# Fitting a helical minibinder to S-adenosylmethionine decarboxylase

A β-sheet surface that mixes aliphatic, aromatic and charged side chains poses a difficult chemical problem. A binder must cover the nonpolar patches while compensating every polar group that it strips of water. Such a surface, with its bordering loops, forms the site considered here on a bacterial S-adenosylmethionine decarboxylase proenzyme.

Target sequence: MKKGESLGRHILVEAYDCDREALDNIRELQEAMETAAEKAGATVVESAFRKFQPHGISGVLVISESHLTIHTWPEFGYAAIDLFTCGCNADPWKAFEHLSTYLKSSRTTSIEIQRGCISPGNDGEISLDLEKEKAL

The binder has 72 residues and meets the site with two helices.

Starting design: GLSEEEYERYREERREFFELLLEILERAFERYAEKFGNAEAVKARFEAFAKRRKDFFERADERYEEYYRRAS

Backbone model:
Amino acid sequence: MKKGESLGRHILVEAYDCDREALDNIRELQEAMETAAEKAGATVVESAFRKFQPHGISGVLVISESHLTIHTWPEFGYAAIDLFTCGCNADPWKAFEHLSTYLKSSRTTSIEIQRGCISPGNDGEISLDLEKEKAL
Amino acid sequence: GLSEEEYERYREERREFFELLLEILERAFERYAEKFGNAEAVKARFEAFAKRRKDFFERADERYEEYYRRAS
């Protein structure tokens, strides 16, 4: 592992006030997730999605060294999203941008957690990105 | 509105599938830890996030009861 490189990035997102129809359309949601993975520079290896009655979807996309998960509650306009990537070539924030656009959420909170040997020095310093929150 | 049985089945099915997804993710995390050589830190982070999502399901259960009772 090169000095100063991140082993992976993990972004946990809570999306509020989402478009309820977008949250409950399994075909379009899965397509949006796959497109988000492509925009992050990753290729989907495996997926598992399930739509529940009367509403709600849970799913995962497994990428060779990463994954994306989503759980939606259309009845609350809410989704919990997990964007985990290994290696340096994938950018999970690009996946988040695409998903946020699809869901049309007006308020999100996010946390990025870095893994691996990240030096606090100049070469390896990585700042936690500020959460984007659209409050009233 | 949903009957009590339909509502309970809905919650149970979501929790069962969530447990399946956690198993898939746990295996994926093991592969990530092997490649990056930081298995204990990776596992601890996975467990913290899994707990956070389980807490979301628990809070959703409370809102489900309120939501469906008012709709029936």

All structures and binding effects described here are computed, and none has been measured. Each step makes one or two replacements in the template, meaning the best design so far, and is judged against it.

## Step 1: K35Q and F56M

With K35Q and F56M, the binder's predicted hold on the target is essentially unchanged. On helix 1, glutamine gives up the salt bridge from K35 to target E65. On helix 2, methionine lies against target H71 and A80, whereas F56 meets target Y78. Neither original contact seems indispensable, although the effects could offset each other. The template stays.

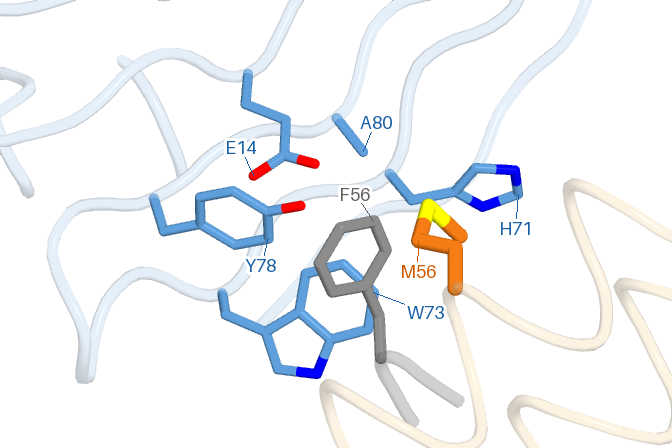
F56M beside target H71, Y78 and A80, with the old side chain in gray, the new one in orange and target residues in blue. Each close-up shows one of several predicted models, with close polar atoms joined by dashes; the text counts only contacts that most of the models share.

## Step 2: Y32Q and R53S

Y32Q with R53S likely leaves complex formation unaffected, and neither is adopted. Binder Y32, on helix 1, contacts target E65, S66 and F84 and hydrogen-bonds to the S66 backbone. Glutamine here only grazes target E65 and C86, while serine on helix 2 forfeits a salt bridge to target D82. The contacts do not explain why these losses cost so little.

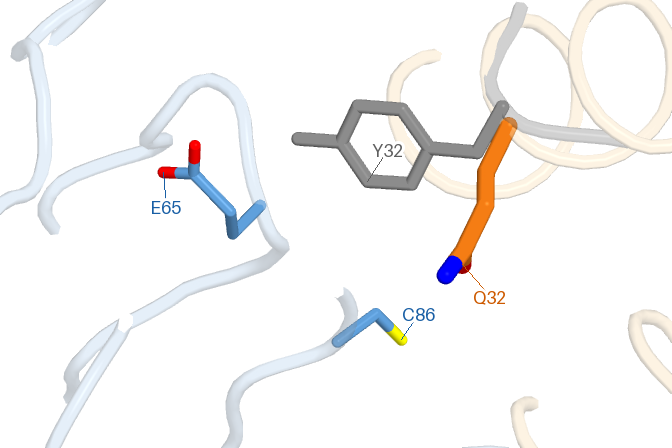
Y32Q near target E65 and C86, with the old binder superimposed on the new pose.

## Step 3: R53S

With R53S alone, computed binding comes out about equal to that of the template, which is retained. Short, neutral serine loses the salt bridge to target D82 and finds no lasting partner. The ion pair may repay little more than the cost of desolvating its charges.

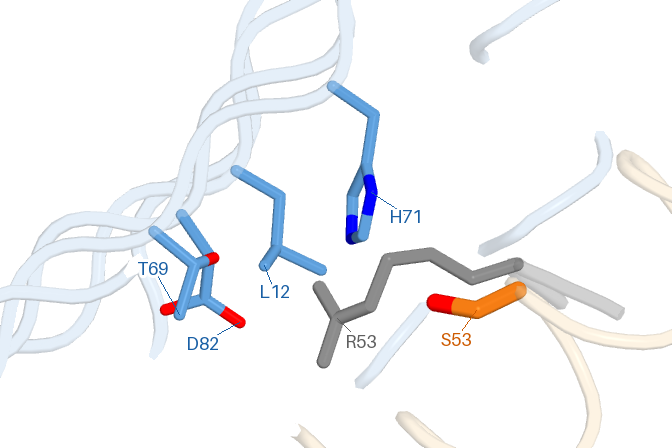
R53S among target L12, T69, H71 and D82.

## Step 4: Y10F and E13Q

The Y10F/E13Q variant is predicted to bind far worse and is dropped. In the template, Y10 of helix 1 rests on the target loop from F52 to H55, hydrogen-bonding to the H55 backbone and to target E75. Binder E13 merely brushes target F52. The variant cannot be placed reliably, so the missing tyrosine hydroxyl is only a plausible cause.

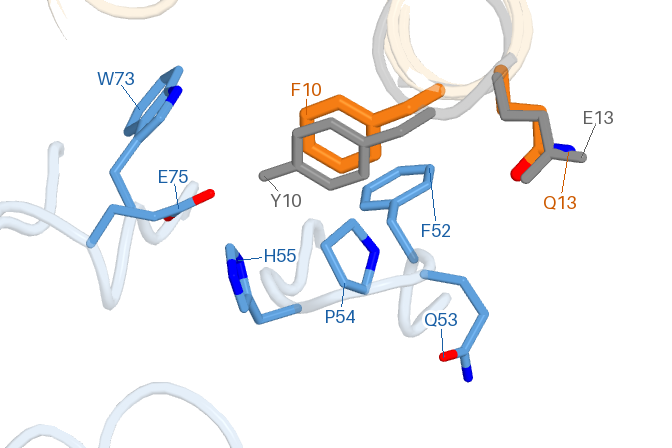
Y10F and E13Q with target F52 to H55, W73 and E75.

## Step 5: Y10R and F57Y

With Y10R and F57Y, the modelled hold loosens sharply, and both are discarded. Arginine keeps the bond to the target H55 backbone and forms a salt bridge with target E75, but its packing shrinks to target F52. Binder Y57, on helix 2, retains target H71 but loses W73, and binder R14 loses its bond to the target I57 backbone. Charge pairing may be a poor substitute for the fit of Y10, though neither replacement is isolated.

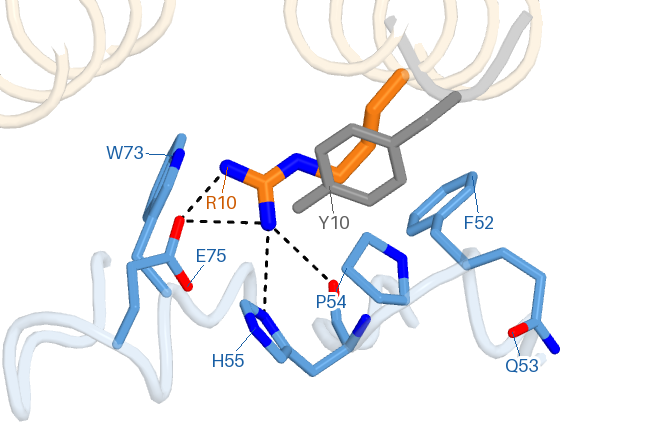
Y10R beside target F52, H55 and E75.

## Step 6: F36W and R45Y

F36W with R45Y likely makes little difference to complex formation, so the template stands. In the binder's connecting loop, tryptophan keeps the contact with target L7 but loses C86. On helix 2, tyrosine preserves the contact with target R115 and adds F84. The loss and gain may balance.

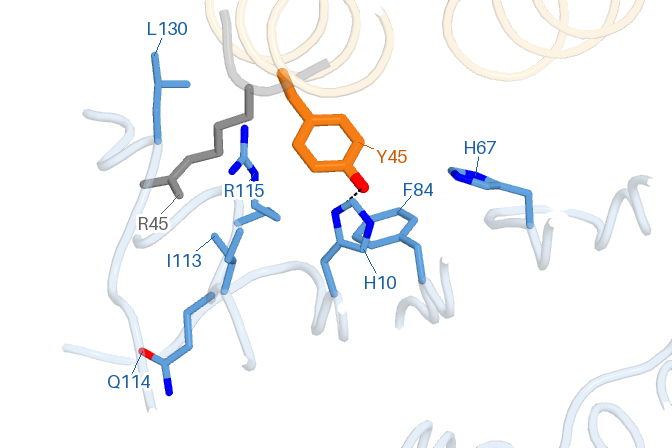
R45Y near target H10, F84 and R115.

## Step 7: R14I and Y64P

With R14I and Y64P, predicted binding comes out far weaker than for the template, and the pair is rejected. Binder R14, on helix 1, hydrogen-bonds to target S58 and the backbones of I57 and T72. Binder Y64 covers target W73, E75 and F76. Isoleucine cannot supply arginine's bonds, and proline may distort helix 2. Either could be responsible, as the variant has no dependable modelled placement.

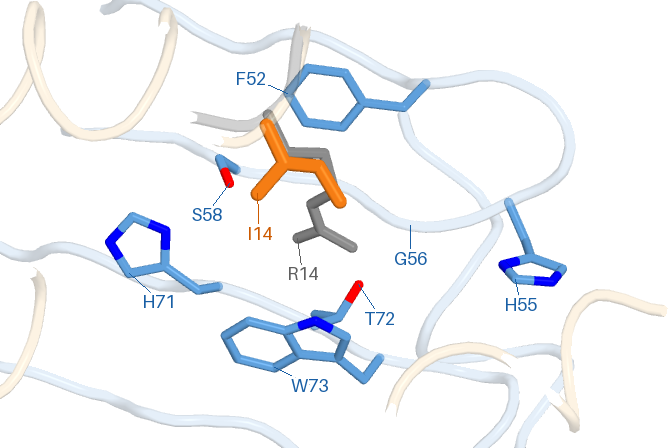
R14I near target S58, T72 and W73, with the variant superimposed on the earlier design's pose.

## Step 8: L25Q

The L25Q variant is expected to bind worse and is set aside. Binder L25, on helix 1, sits against target V60 and H67. Glutamine keeps H67 and gains a hydrogen bond to target T69 but leaves V60, while binder F57 loses target H71. The new bond probably fails to pay for burying an amide.

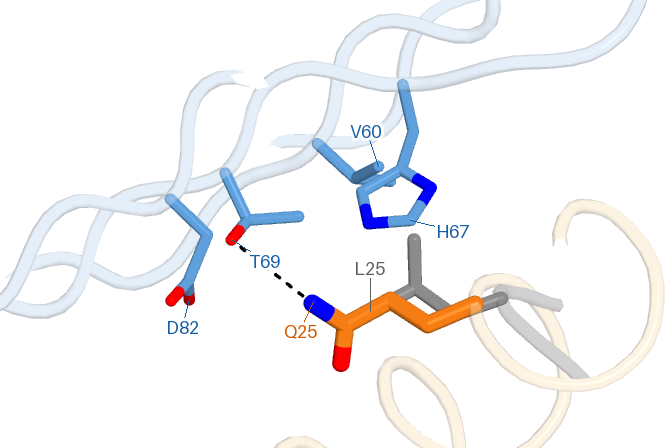
L25Q among target V60, H67, T69 and D82.

## Step 9: L25V and F57Y

With L25V and F57Y, the computed hold is about the same, and the template remains. Binder Y57 keeps target H71 and W73 and adds a hydrogen bond to H71. Valine loses target V60 just as glutamine does, suggesting that polarity explains the L25Q penalty, unless tyrosine compensates here. Tolerance of F57Y also points to Y10R as the likelier liability in step 5.

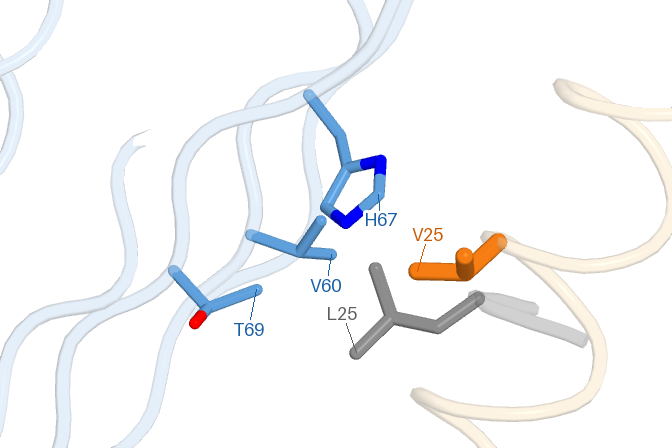
L25V beside target V60, H67 and T69.

## Step 10: V42L and R45A

V42L with R45A likely favors complex formation, and both enter the template. On helix 2, leucine reaches target C86, whereas valine has no persistent partner. Alanine still touches target R115 but no longer sets a positive charge beside it. Binder I24 and N38 also gain contacts with target E46 and L7, respectively. Better filling and reduced repulsion may both contribute.

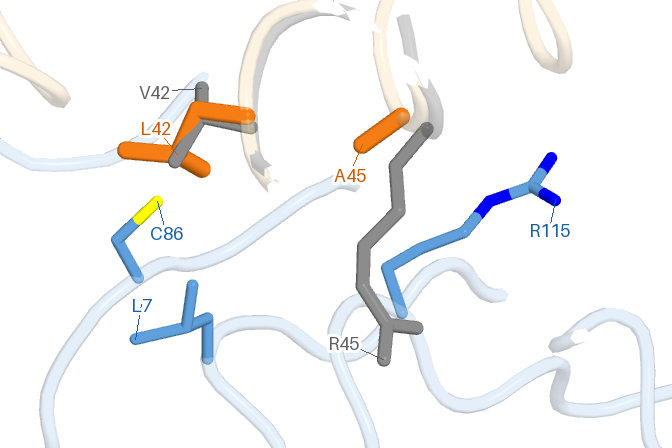
V42L and R45A near target L7, C86 and R115, with the old binder superimposed on the new pose.

## Step 11: R14Y and A45V

With R14Y and A45V, modelled binding comes out far weaker than for the template, and neither is kept. Tyrosine retains only target F52, losing W73 and the hydrogen bonds to I57, S58 and T72. Binder Y10 also loses target P54 and its bond to E75. Valine keeps target R115 and adds F84, so the dismantled arginine network is the more probable cause.

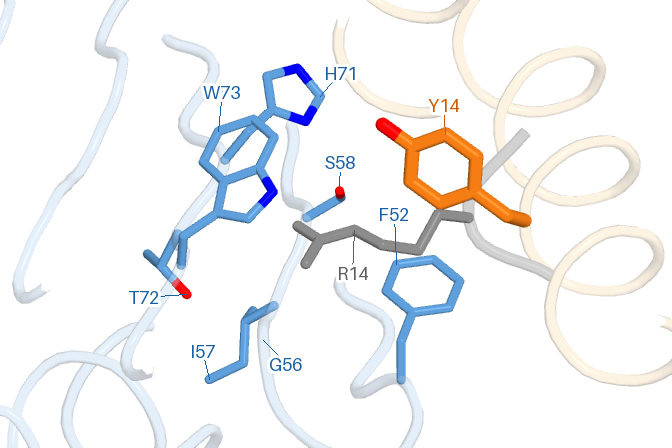
R14Y among target F52, I57, S58, T72 and W73.

## Step 12: Y10F and A41K

The Y10F/A41K variant is dropped, with much poorer predicted binding. Phenylalanine still meets target F52, Q53 and P54, but loses H55 and the bond to E75. Binder R14 also loses its bond to the target I57 backbone. On helix 2, lysine firms up alanine's glancing contacts with target L7 and L128. The parallel with step 4 implicates Y10F, although it is accompanied in both cases.

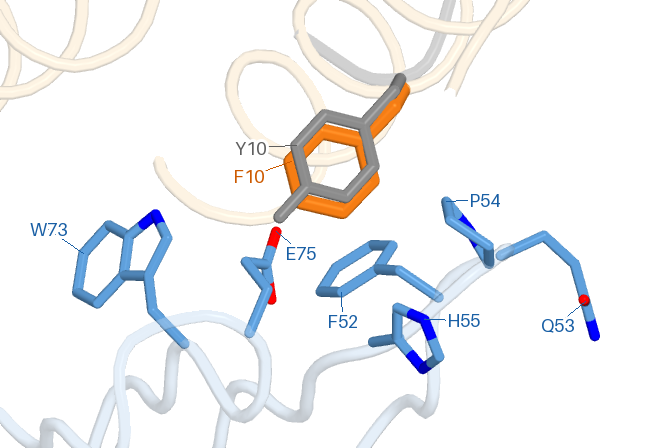
Y10F beside target F52, Q53, P54, H55 and E75.

## Step 13: Y67W

With Y67W, the predicted hold tightens, and this variant becomes the template. Near the end of helix 2, both rings lie against target F76, but the larger indole may cover it better. The hydrogen bond to target E75 passes from binder Y10 to Y64, and binder F57 leaves target H71 and W73. The bond from Y10 to E75 therefore seems dispensable in this setting.

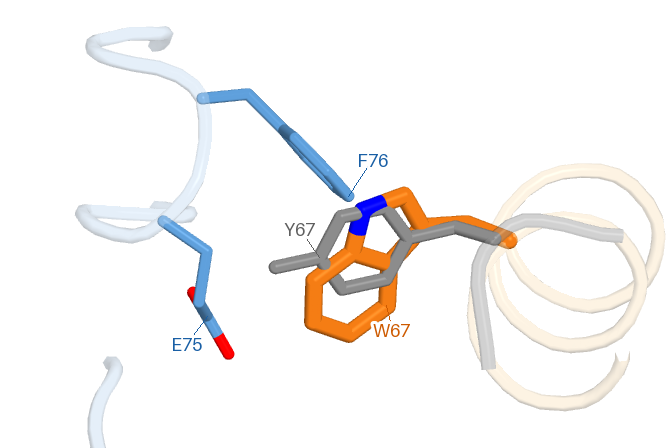
Y67W beside target E75 and F76.

## Step 14: R14K and A44S

R14K with A44S likely disfavors complex formation and is not carried forward. Lysine preserves the charge and the contact with target F52, yet loses target W73 and the bonds to I57, S58 and T72. Binder position 44, on helix 2, only skims target R115 before and after. Arginine's flat guanidinium group, with its several donors, thus appears to offer more than charge.

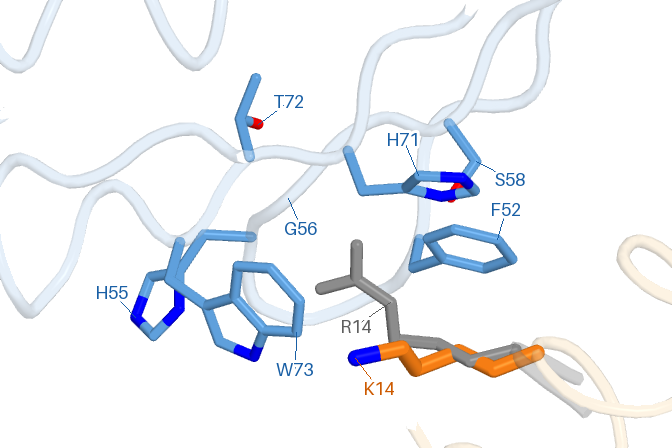
R14K among target F52, S58, T72 and W73.

## Step 15: F17Y and F49A

With F17Y and F49A, computed binding comes out far weaker than for the template, which stays. On helix 1, F17 nestles among target A48, F49, R50, F52 and S58. Tyrosine loses A48 and bonds to the target F49 backbone. On helix 2, the binder's own F49 contacts target H10, H67 and D82, whereas alanine scarcely reaches target H10 and R115. An awkward hydroxyl or an unfilled space could explain the decline.

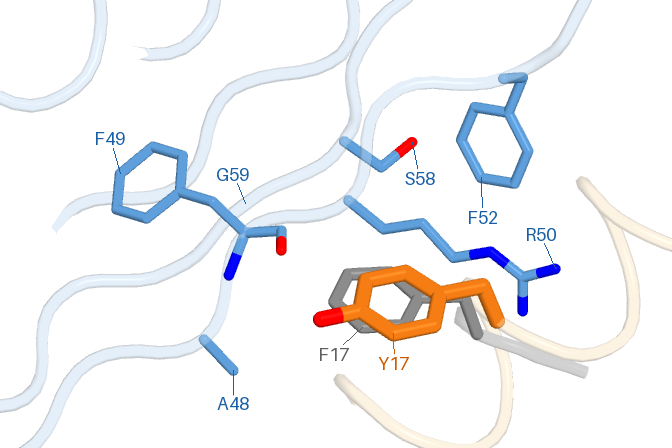
F17Y among target A48, F49, R50, F52 and S58.

## Step 16: A28R

The A28R variant is predicted to bind far worse and is rejected. On helix 1, arginine keeps alanine's contact with target V62 and adds bonds to the target I63 and S64 backbones. Despite some gains elsewhere, binder L25, F36 and R53 lose packing against target V60, E65 and D82, respectively. The bulky side chain probably disturbs the seating of the helices.

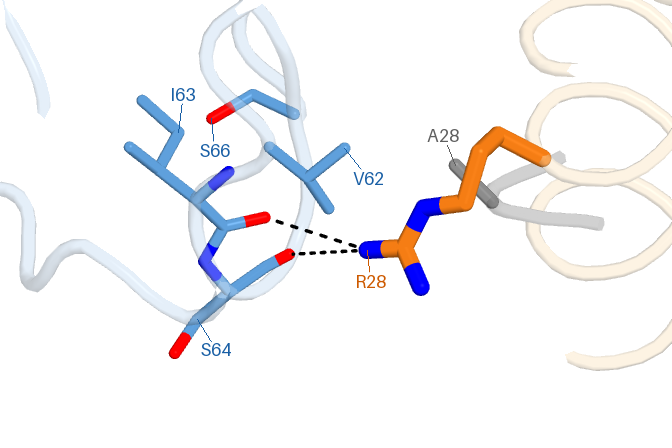
A28R beside target V62, I63, S64 and S66.

## Step 17: Y32Q and F49A

With Y32Q and F49A, the modelled hold tightens, and both join the template. Glutamine gives up tyrosine's contacts with target F84 and C86, keeps the S66 backbone bond, and adds bonds to target H67 and the I63 backbone. Alanine touches target H10 and F84, while binder F29 moves from target H67 to C86.

Neither replacement brings a gain in its earlier pairing. The two smaller residues may together permit closer seating, although the template has also changed since step 2. This result makes F17Y the stronger suspect in step 15.

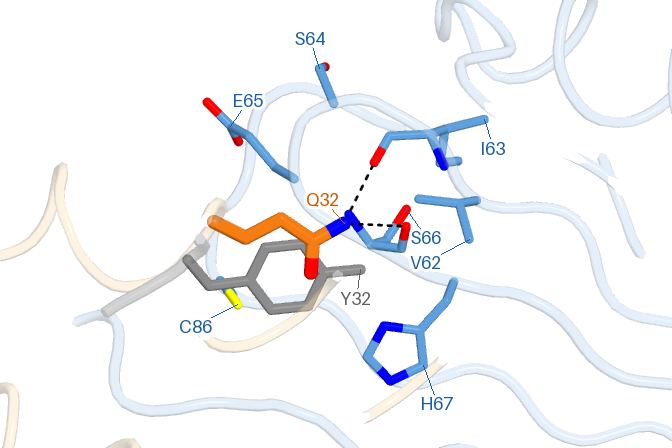
Y32Q among target I63, S64, E65, S66 and H67.

## Step 18: L20Y and Y68F

L20Y with Y68F likely disfavors complex formation strongly, and both are discarded. Neither original residue has a stable target contact. The new tyrosine on helix 1 just grazes target A48, and the phenylalanine on helix 2 remains unengaged. Binder Y10 and R14 gain contacts, while I24, L25 and F29 lose target V60, T69 and F84, respectively. Helix 1 may shift, but the local contacts do not explain so large a penalty.

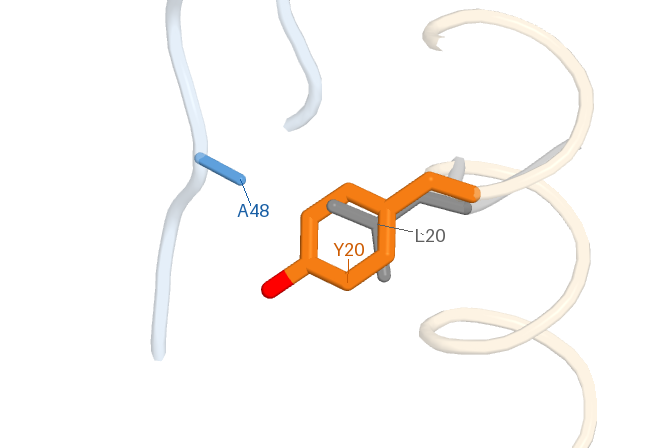
L20Y beside target A48.

## The resulting design

The best design is that of step 17, carrying Y32Q, V42L, R45A, F49A and Y67W. Its predicted binding is far better than that of the starting design, and its interface is modelled with confidence.

Final sequence: GLSEEEYERYREERREFFELLLEILERAFERQAEKFGNAEALKAAFEAAAKRRKDFFERADERYEEWYRRAS

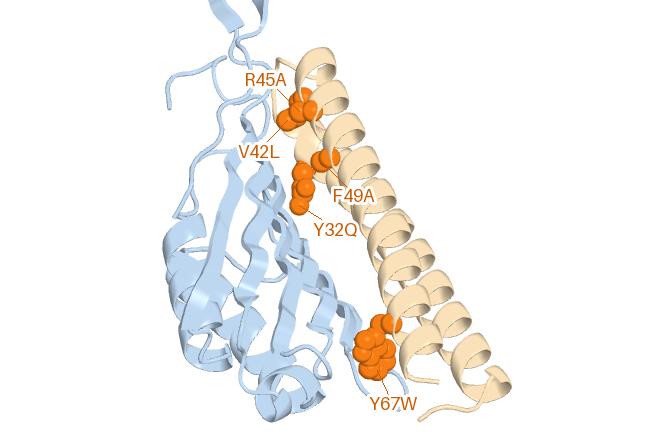
The whole final complex, with the target in pale blue, the binder in pale orange and side chains that differ from the start as orange spheres.

## What this target asks of a binder

On helix 1, the predictions favor tyrosine at position 10, arginine at 14 and phenylalanine at 17, gathered around target F52, with the arginine bonding to target S58 and the T72 backbone. The evidence for these comes from paired replacements. Further along, they favor a nonpolar residue at 25, a small one at 28 against target V62, and glutamine at 32 when alanine occupies 49.

On helix 2, they favor leucine at 42 together with alanine at 45, near target C86 and R115, and tryptophan at 67 against target F76. Binder Y64 covers the neighboring target W73 and E75. The salt bridges from binder positions 35 and 53 appear optional.

The predictions argue against substituting binder Y10 or R14 even conservatively, placing an amide at 25 or arginine at 28, and combining L20Y with Y68F. A hydroxyl at 17 and proline at 64 are also suspect. On this surface, an added hydrogen bond is expected to help only when the surrounding packing accommodates it.